Tuning a helical minibinder against a DjlA domain protein

The target is a co-chaperone DjlA N-terminal domain-containing protein from Bacteroidota, possibly a single domain of it: MYTNVVNNQDQALCHLFFHCCLEDNQFTEAEMDNLSGKLVTLGLQPKVHIKDELISYRSYKPSITSENEKAYLAWLIQLIRPVNELALYSYCVELCISDPTLDAREASFLSLLAEILDIRPDIAMIIEKLMAQRKTVELQKVF

The starting design is a minibinder of 76 residues: MLSEKDKRHLRQLLEILWALYQEDYEEYQELARMLEDEDDGDDDDSEEIWIAIIRVLAAMLVTLEIMAEVAKLLNQ

This is the structural model for those sequences.
């Protein structure tokens, strides 16, 4: 199902970020612009139509369960072929943190992702703490 | 003993830490400019800017401490 929809690097990166933002699958225009900016920073080609990809993601997302999620993420990662695994992981952690805390579902997802990227748990934890700290600083920028 | 993959990940982590430090430094500079603009006498906003500055500087210090620890691990 997802193997028929996601079959290149740009799609895989886009769909990974949709999966990180998983809770409501709804994006305001500002959230879409923010996500688009992060994707461009990571090298997403301008030709990818993010709104079309979101429709595609929604078409298969109900078929992703706790039993097949590791295989799904592995499919995305083998298409992405990250050179800097920690940078990719860091963006995913940032997207998962809507406030300075991670819930158990997000922690489980990030644990699977770190395993697939072959990142040591202590290094992954440093990144999680750094992103939570940055979110705290960001929230203080109300001025 | 660190594997070659672990060393690569620690170098990647140093790059991330450096980027975060620079972003915080830019935020500090922006807050400092805002403080100069408050020179026209609004003390309430000045206190909030100072609190934000202290929080950014604390974050930068933590980032530096972690960078030092990572560098020590790479030099073993």
């Amino acid at each position: 199902m997802y193997t028929n929809v996601v079959n290149n690097q740009d799609q895989a990166l886009c769909h990974l970020f949709f999966h990180c933002c998983l809770e409501d699958n709804q994006f305001t225009e500002a959230e879409m612009d923010n996500l688009s900016g992060k994707l461009v920073t990571l090298g997403l080609q301008p030709k990818v139509h993010i709104k079309d990809e979101l429709i595609s993601y929604r078409s298969y997302k109900p078929s992703i369960t706790s039993e097949n999620e590791k295989a799904y993420l592995a499919w995305l990662i083998q298409l992405i072929r990250p050179v800097n695994e920690l940078a990719l992981y860091s963006y995913c952690v940032e997207l998962c943190i809507s406030d300075p805390t991670l819930d158990a579902r997000e922690a489980s997802f990030l644990s699977l992702l770190a395993e697939i990227l072959d990142i040591r748990p202590d290094i992954a934890m440093i990144i999680e703490k750094l992103m939570a700290q940055r979110k705290t600083v960001e929230l203080q920028k109300v001025f | 003993m660190l594997s070659e993959k672990d060393k690569r990940h620690l170098r990647q982590l140093l790059e991330i830490l450096w980027a975060l430090y620079q972003e915080d430094y830019e935020e500090y500079q922006e807050l400092a400019r805002m403080l100069e603009d408050e020179d026209d006498g609004d003390d309430d906003d000045s206190e909030e800017i100072w609190i934000a500055i202290i929080r950014v500087l604390a974050a930068m210090l933590v980032t530096l401490e972690i960078m030092a620890e990572v560098a020590k691990l790479l030099n073993q």

The site is largely helical, with the target's nonpolar L86, I123, I126 and L130 bordered by the charged E85, D118, R120 and R134. The binder's helix 1 makes most of the initial contacts, while helix 2 reaches target L130, Q133, Q140 and F143. All structures here are computed, and each verdict on binding is a prediction from a modeled interface, not a measurement. Each mutant is made from, and compared with, the best design so far, called the template.

1. Q12→E changes a helix 1 glutamine that lies against target N84 and L86 and hydrogen-bonds to E85 and the backbone of V83. The mutant ranks worse. It has no reliable pose, but glutamate cannot donate hydrogen bonds as the amide does, and it probably repels target E85.

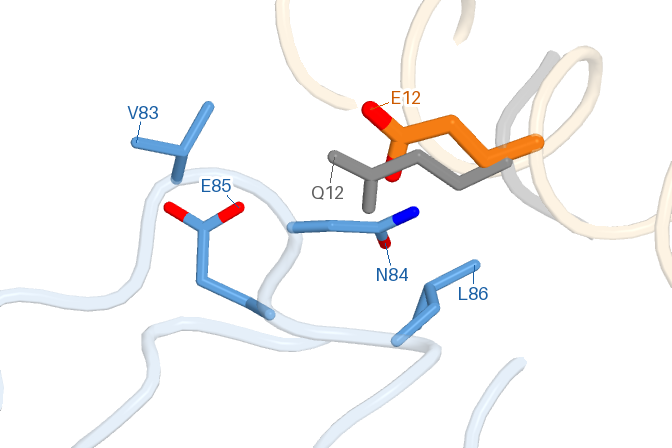
Binder Q12→E is shown with target V83, N84, E85 and L86, the old side chain in gray, the new in orange and the target residues in blue. Only one of the repeated predictions is pictured each time, with dashes for its possible hydrogen bonds; a bond that most other predictions lack is treated as absent in the text.

2. V62→N puts a polar amide in place of a helix 2 valine that rests on target Q133. Predicted affinity falls. The binder's placement is uncertain; asparagine may give up a useful nonpolar contact, and it is also a poor helix former.

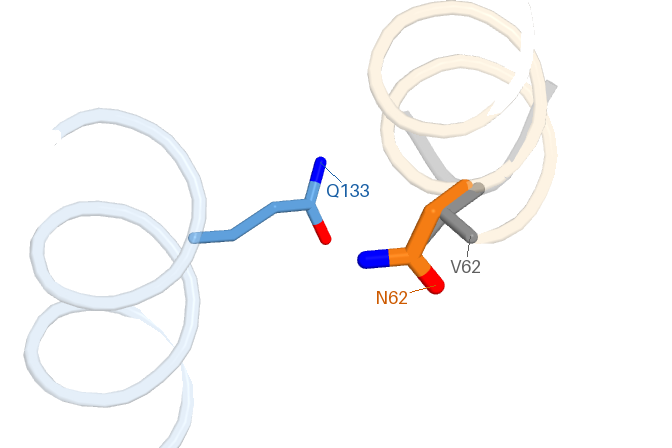
Binder V62→N is shown beside target Q133, with the mutant laid onto the template's pose.

3. Q12→D and I66→V alter the glutamine beside target E85 and a helix 2 isoleucine touching target L130. The pair is predicted to be deleterious. No dependable pose emerges. Aspartate could repeat glutamate's charge conflict, and the shorter valine could fall short of L130, but their effects cannot be separated.

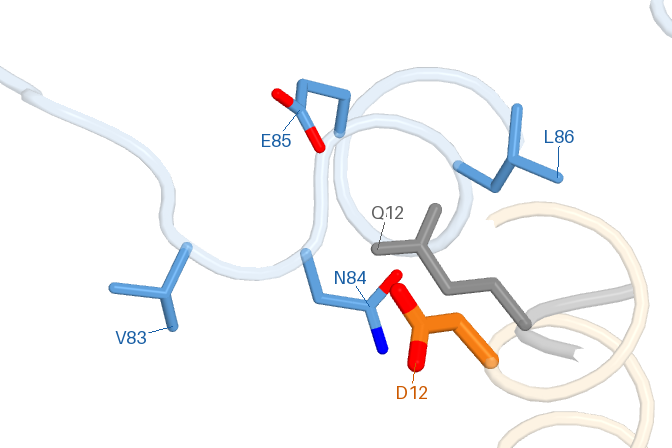
Binder Q12→D is shown with target V83, N84, E85 and L86.

4. E27→P changes a helix 1 residue with no steady target contact, and E48→R reverses the charge of a helix 2 residue lying against target F143. The result is a predicted loss. The complex is not modeled with confidence. Proline lacks the backbone NH that a helix needs, so it could do harm without touching the target, though the arginine may also contribute.

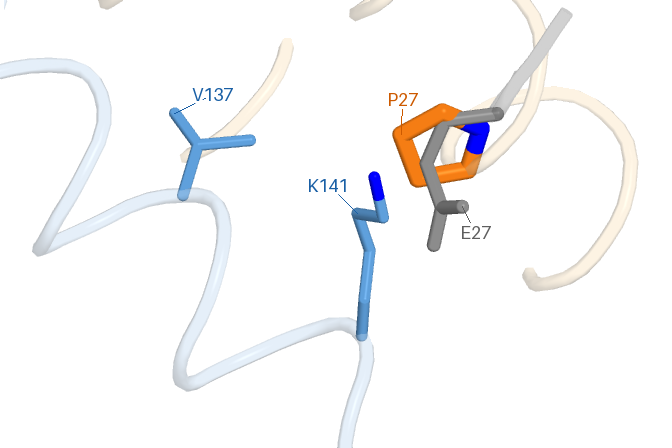
Binder E27→P is shown with target V137 and K141.

5. L10→E, L13→W and D24→Q all fall in helix 1, where L10 touches target I123, L13 touches I126, and D24 forms a salt bridge with R134. This mutant ranks far worse. With no trustworthy pose, the possible causes are a charge against a nonpolar surface, an oversized ring and the removal of an ion pair.

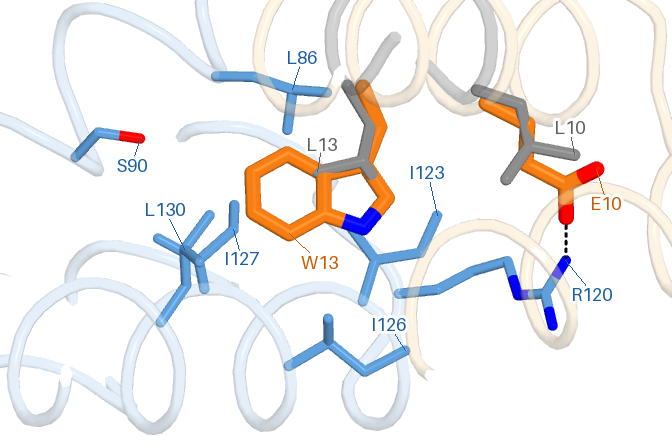
Binder L13→W and L10→E are shown among target L86, R120, I123, I126, I127 and L130.

6. L13→R and M34→Y replace helix 1 residues that contact target I126 and F143, respectively. Predicted affinity falls sharply, and the binding geometry is unresolved. Both mutants that alter L13 fare badly, suggesting that this nonpolar patch suits a medium-sized aliphatic side chain, although neither tests the position alone.

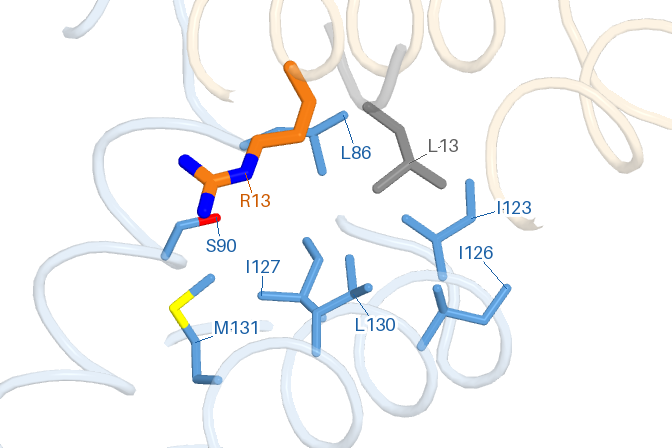
Binder L13→R is shown among target L86, S90, I123, I126, I127, L130 and M131.

7. L20→I swaps in an isomer for a helix 1 leucine that sits against target L130 and R134 and hydrogen-bonds to R134 through its own backbone. The mutation is predicted to be deleterious. There is no firm pose to inspect, but branching closer to the backbone may suit both the helix and this surface less well.

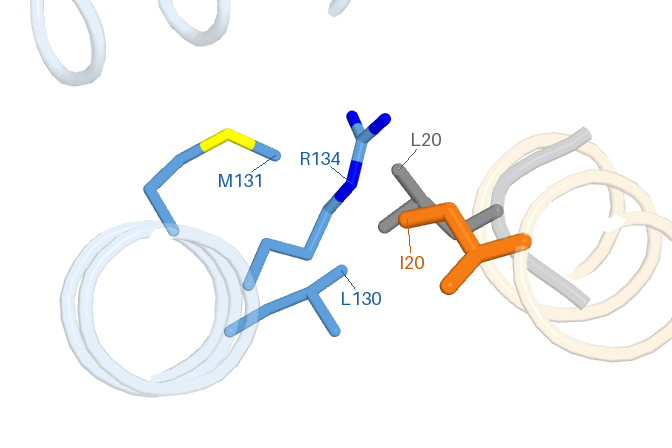
Binder L20→I is shown with target L130, M131 and R134.

8. A59→K lengthens a helix 2 residue whose backbone hydrogen-bonds to target Q133. Predicted affinity rises, and this mutant becomes the template. K59 lies along target R134 and V137, so its long aliphatic stem plausibly outweighs the cost of a positive charge near R134. Elsewhere, binder A58 now touches target V137, T63 hydrogen-bonds to R134, and E69 forms a salt bridge with K129. The binder gives up the L20 backbone bond and E23 salt bridge to R134, along with M34's contact with F143, so the gain may reflect a broader resettling.

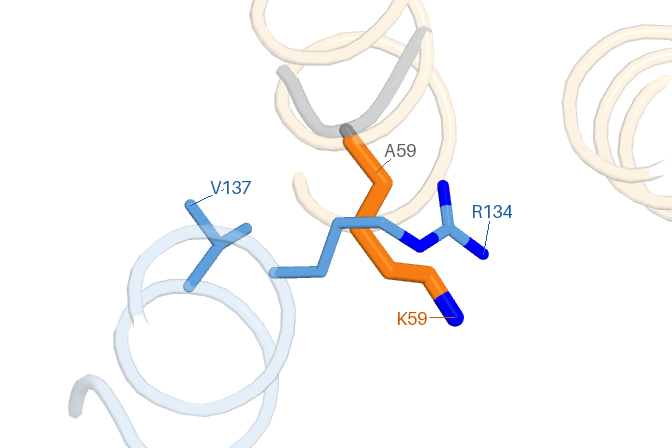
Binder A59→K is shown with target R134 and V137, with the earlier binder laid onto the new pose.

9. L2→V, D24→R and E69→Q change a loop residue that grazes target R120 and the acids paired with target R134 and K129. A large predicted loss follows. The pose is uncertain, but neither salt bridge can survive these mutations, and R24 would probably face the like-charged R134. No single mutation can be assigned the blame.

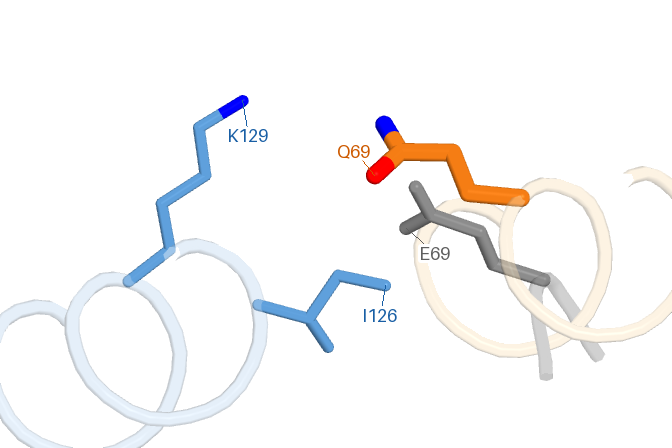
Binder E69→Q is shown with target I126 and K129.

10. Q12→K puts a positive charge on a residue that, in the current template, rests against target N84. The mutant ranks worse. K12 does form a salt bridge with target E85 and a hydrogen bond to the V83 backbone. However, binder H9 trades its contacts with L86 and I119 for E85 and I123, and binder L20 leaves R134. The disturbed packing may cost more than the ion pair returns.

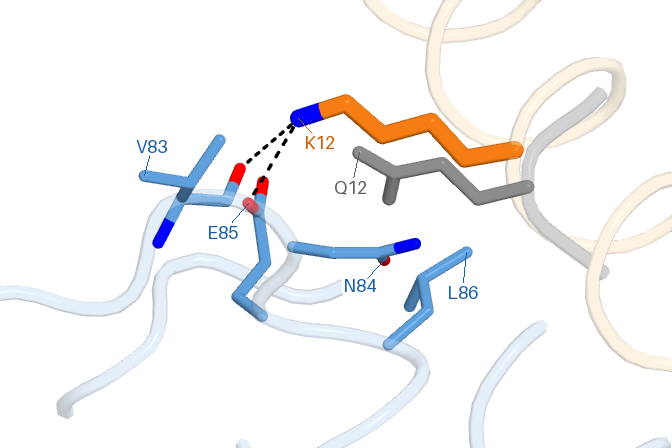
Binder Q12→K is shown with target V83, N84, E85 and L86.

11. E47→F and A58→S both lie in helix 2, where E47 has no lasting target contact and A58 touches target V137. Predicted affinity falls. F47 reaches target F143 and S58 still meets V137, so the contacts do not explain the loss.

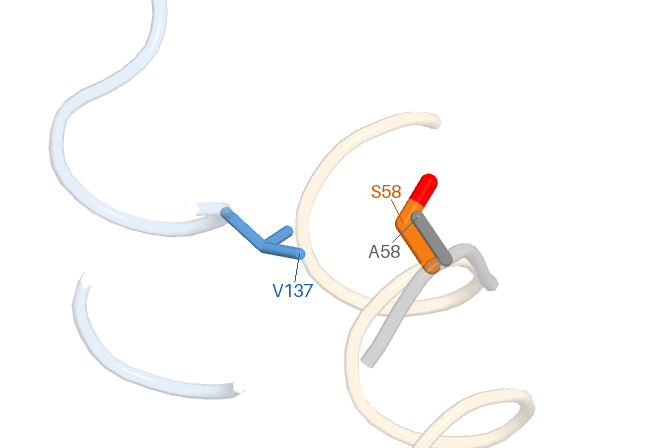
Binder A58→S is shown beside target V137.

12. I51→T puts a smaller, more polar residue at a helix 2 position touching target F143. The mutation is predicted to be about neutral and is not carried forward. T51 contacts both V142 and F143, which suggests some tolerance beside the target's C-terminal tail.

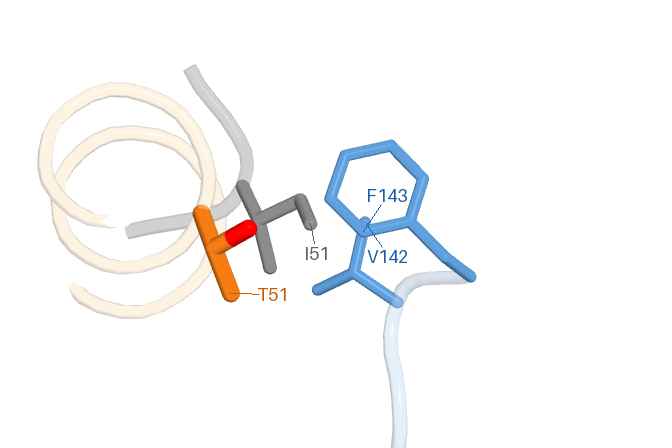
Binder I51→T is shown with target V142 and F143.

13. R55→F replaces a helix 2 arginine that hydrogen-bonds to the backbone of target Q140. The outcome is a predicted loss. F55 only brushes target V137, and binder E69 loses its salt bridge with K129, although Q12 regains a hydrogen bond to E85. The ring apparently offers too little packing to replace arginine's polar contact.

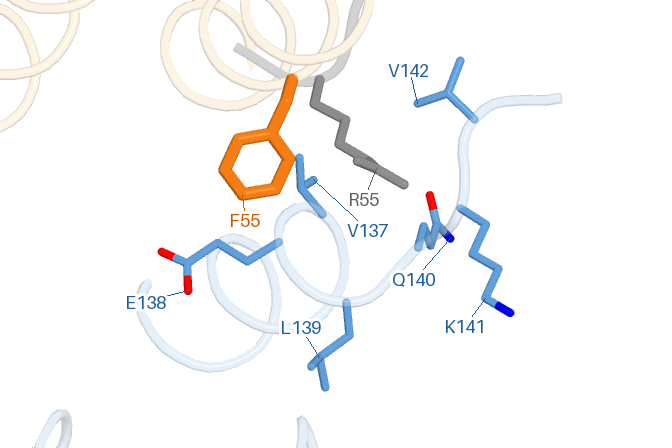
Binder R55→F is shown with the target stretch from V137 to V142.

14. Q12→R places a long, basic side chain at the position next to target N84. It ranks far worse than the template. Like lysine, R12 bonds to target E85 and the V83 backbone while binder H9 loses L86 and I119. Binder R8 also loses its salt bridge with E85, so competition for that acid may explain the larger loss. Every charged replacement tried here accompanies a loss, pointing to a preference for the neutral amide.

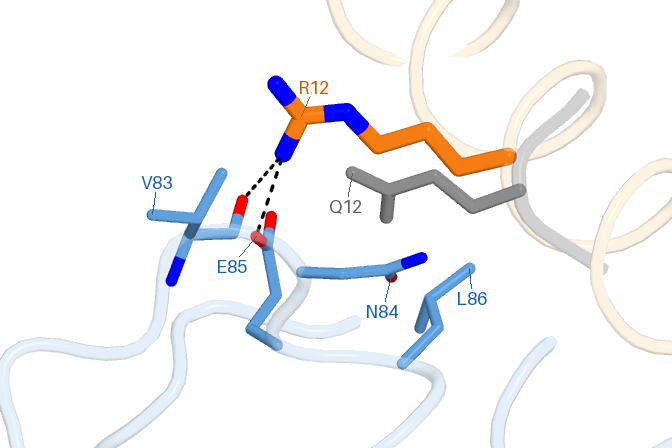
Binder Q12→R is shown with target V83, N84, E85 and L86.

15. I16→F and Q22→A change two helix 1 residues: I16 touches target L86, while Q22 has no steady partner on the target. The pair brings a predicted gain, and both mutations join K59 in the template. F16 spreads across target A87, S90, Y91 and M131, while A22 stays out of contact. Binder L13 shifts from I126 to L86, and Q12 hydrogen-bonds to E85. Fuller packing by the ring is a plausible cause, but alanine may also stabilize the helix, and neither is tested alone.

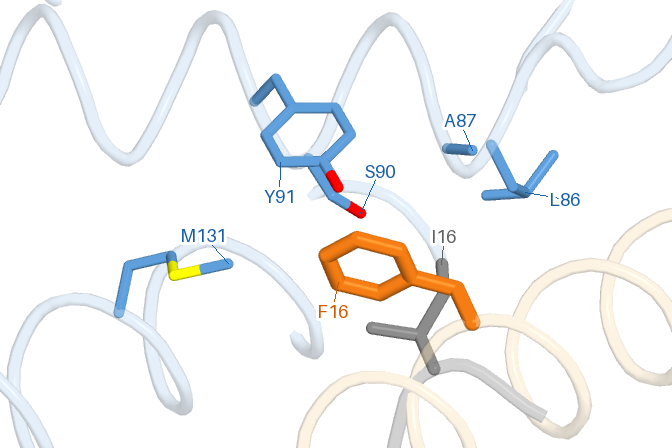
Binder I16→F is shown with target L86, A87, S90, Y91 and M131.

16. E23→A, A58→E and T63→D arrive together. In helix 1, E23 only skims target Y91; in helix 2, A58 touches V137 and T63 hydrogen-bonds to R134. The combination is predicted to be beneficial and becomes the template. D63 forms a salt bridge with target R134, E58 keeps the V137 contact, and A23 has no steady contact. Binder L20 gains contact with L130 and V62 with R134, while M1 loses a backbone hydrogen bond to R120. Better charge pairing around R134 may help, though each mutation's share is unknown.

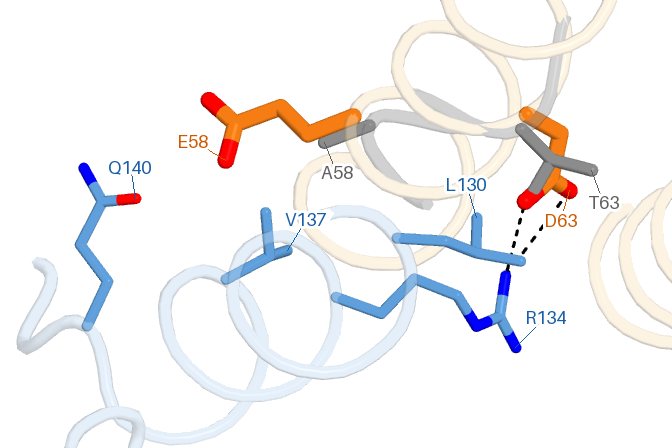
Binder T63→D and A58→E are shown with target L130, R134, V137 and Q140.

The best design overall carries I16→F, Q22→A, E23→A, A58→E, A59→K and T63→D, and it ranks far better than the start, with a confidently modeled interface: MLSEKDKRHLRQLLEFLWALYAADYEEYQELARMLEDEDDGDDDDSEEIWIAIIRVLEKMLVDLEIMAEVAKLLNQ

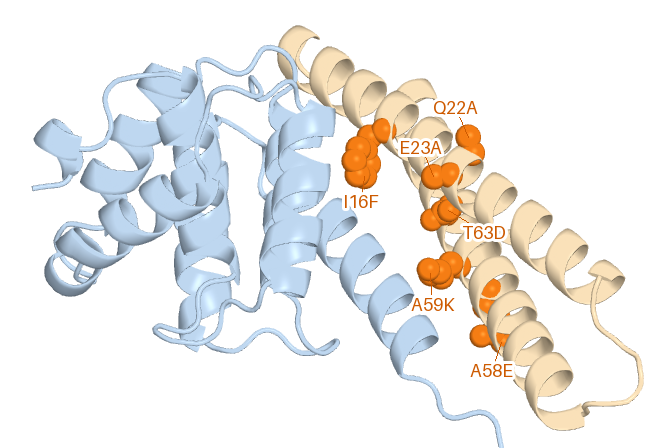
The whole final complex is shown with the target in pale blue, the binder in pale orange and the side chains that differ from the start as orange spheres.

The predictions favor a binder with a nonpolar stripe along helix 1. In the final model, binder L10, L13, L17 and L20 cover target L86, I123, I127 and L130, H9 rests on L86 and I119, and the aromatic F16 meets A87, S90, Y91 and M131. Leucine is preferred to isoleucine at position 20, and neutral glutamine to a charged residue at position 12. On helix 2, the favored choices are a nonpolar V62, a hydrogen-bond donor at 55 for the target's Q140 backbone, and a long lysine at 59, which lies along target R134 and V137 and, in the final model, pairs with E138.

Around this core, the best-ranked design matches the target's charges: binder D24 and D63 pair with R134, E69 with K129, D6 with R120, K5 with D118, and R8 with E85. Mutants with several changes suggest avoiding charged or very bulky residues at positions 10 and 13, proline within helix 1, and removal of the acids at 24 and 69. The predictions also caution against adding a salt bridge at the expense of neighboring packing.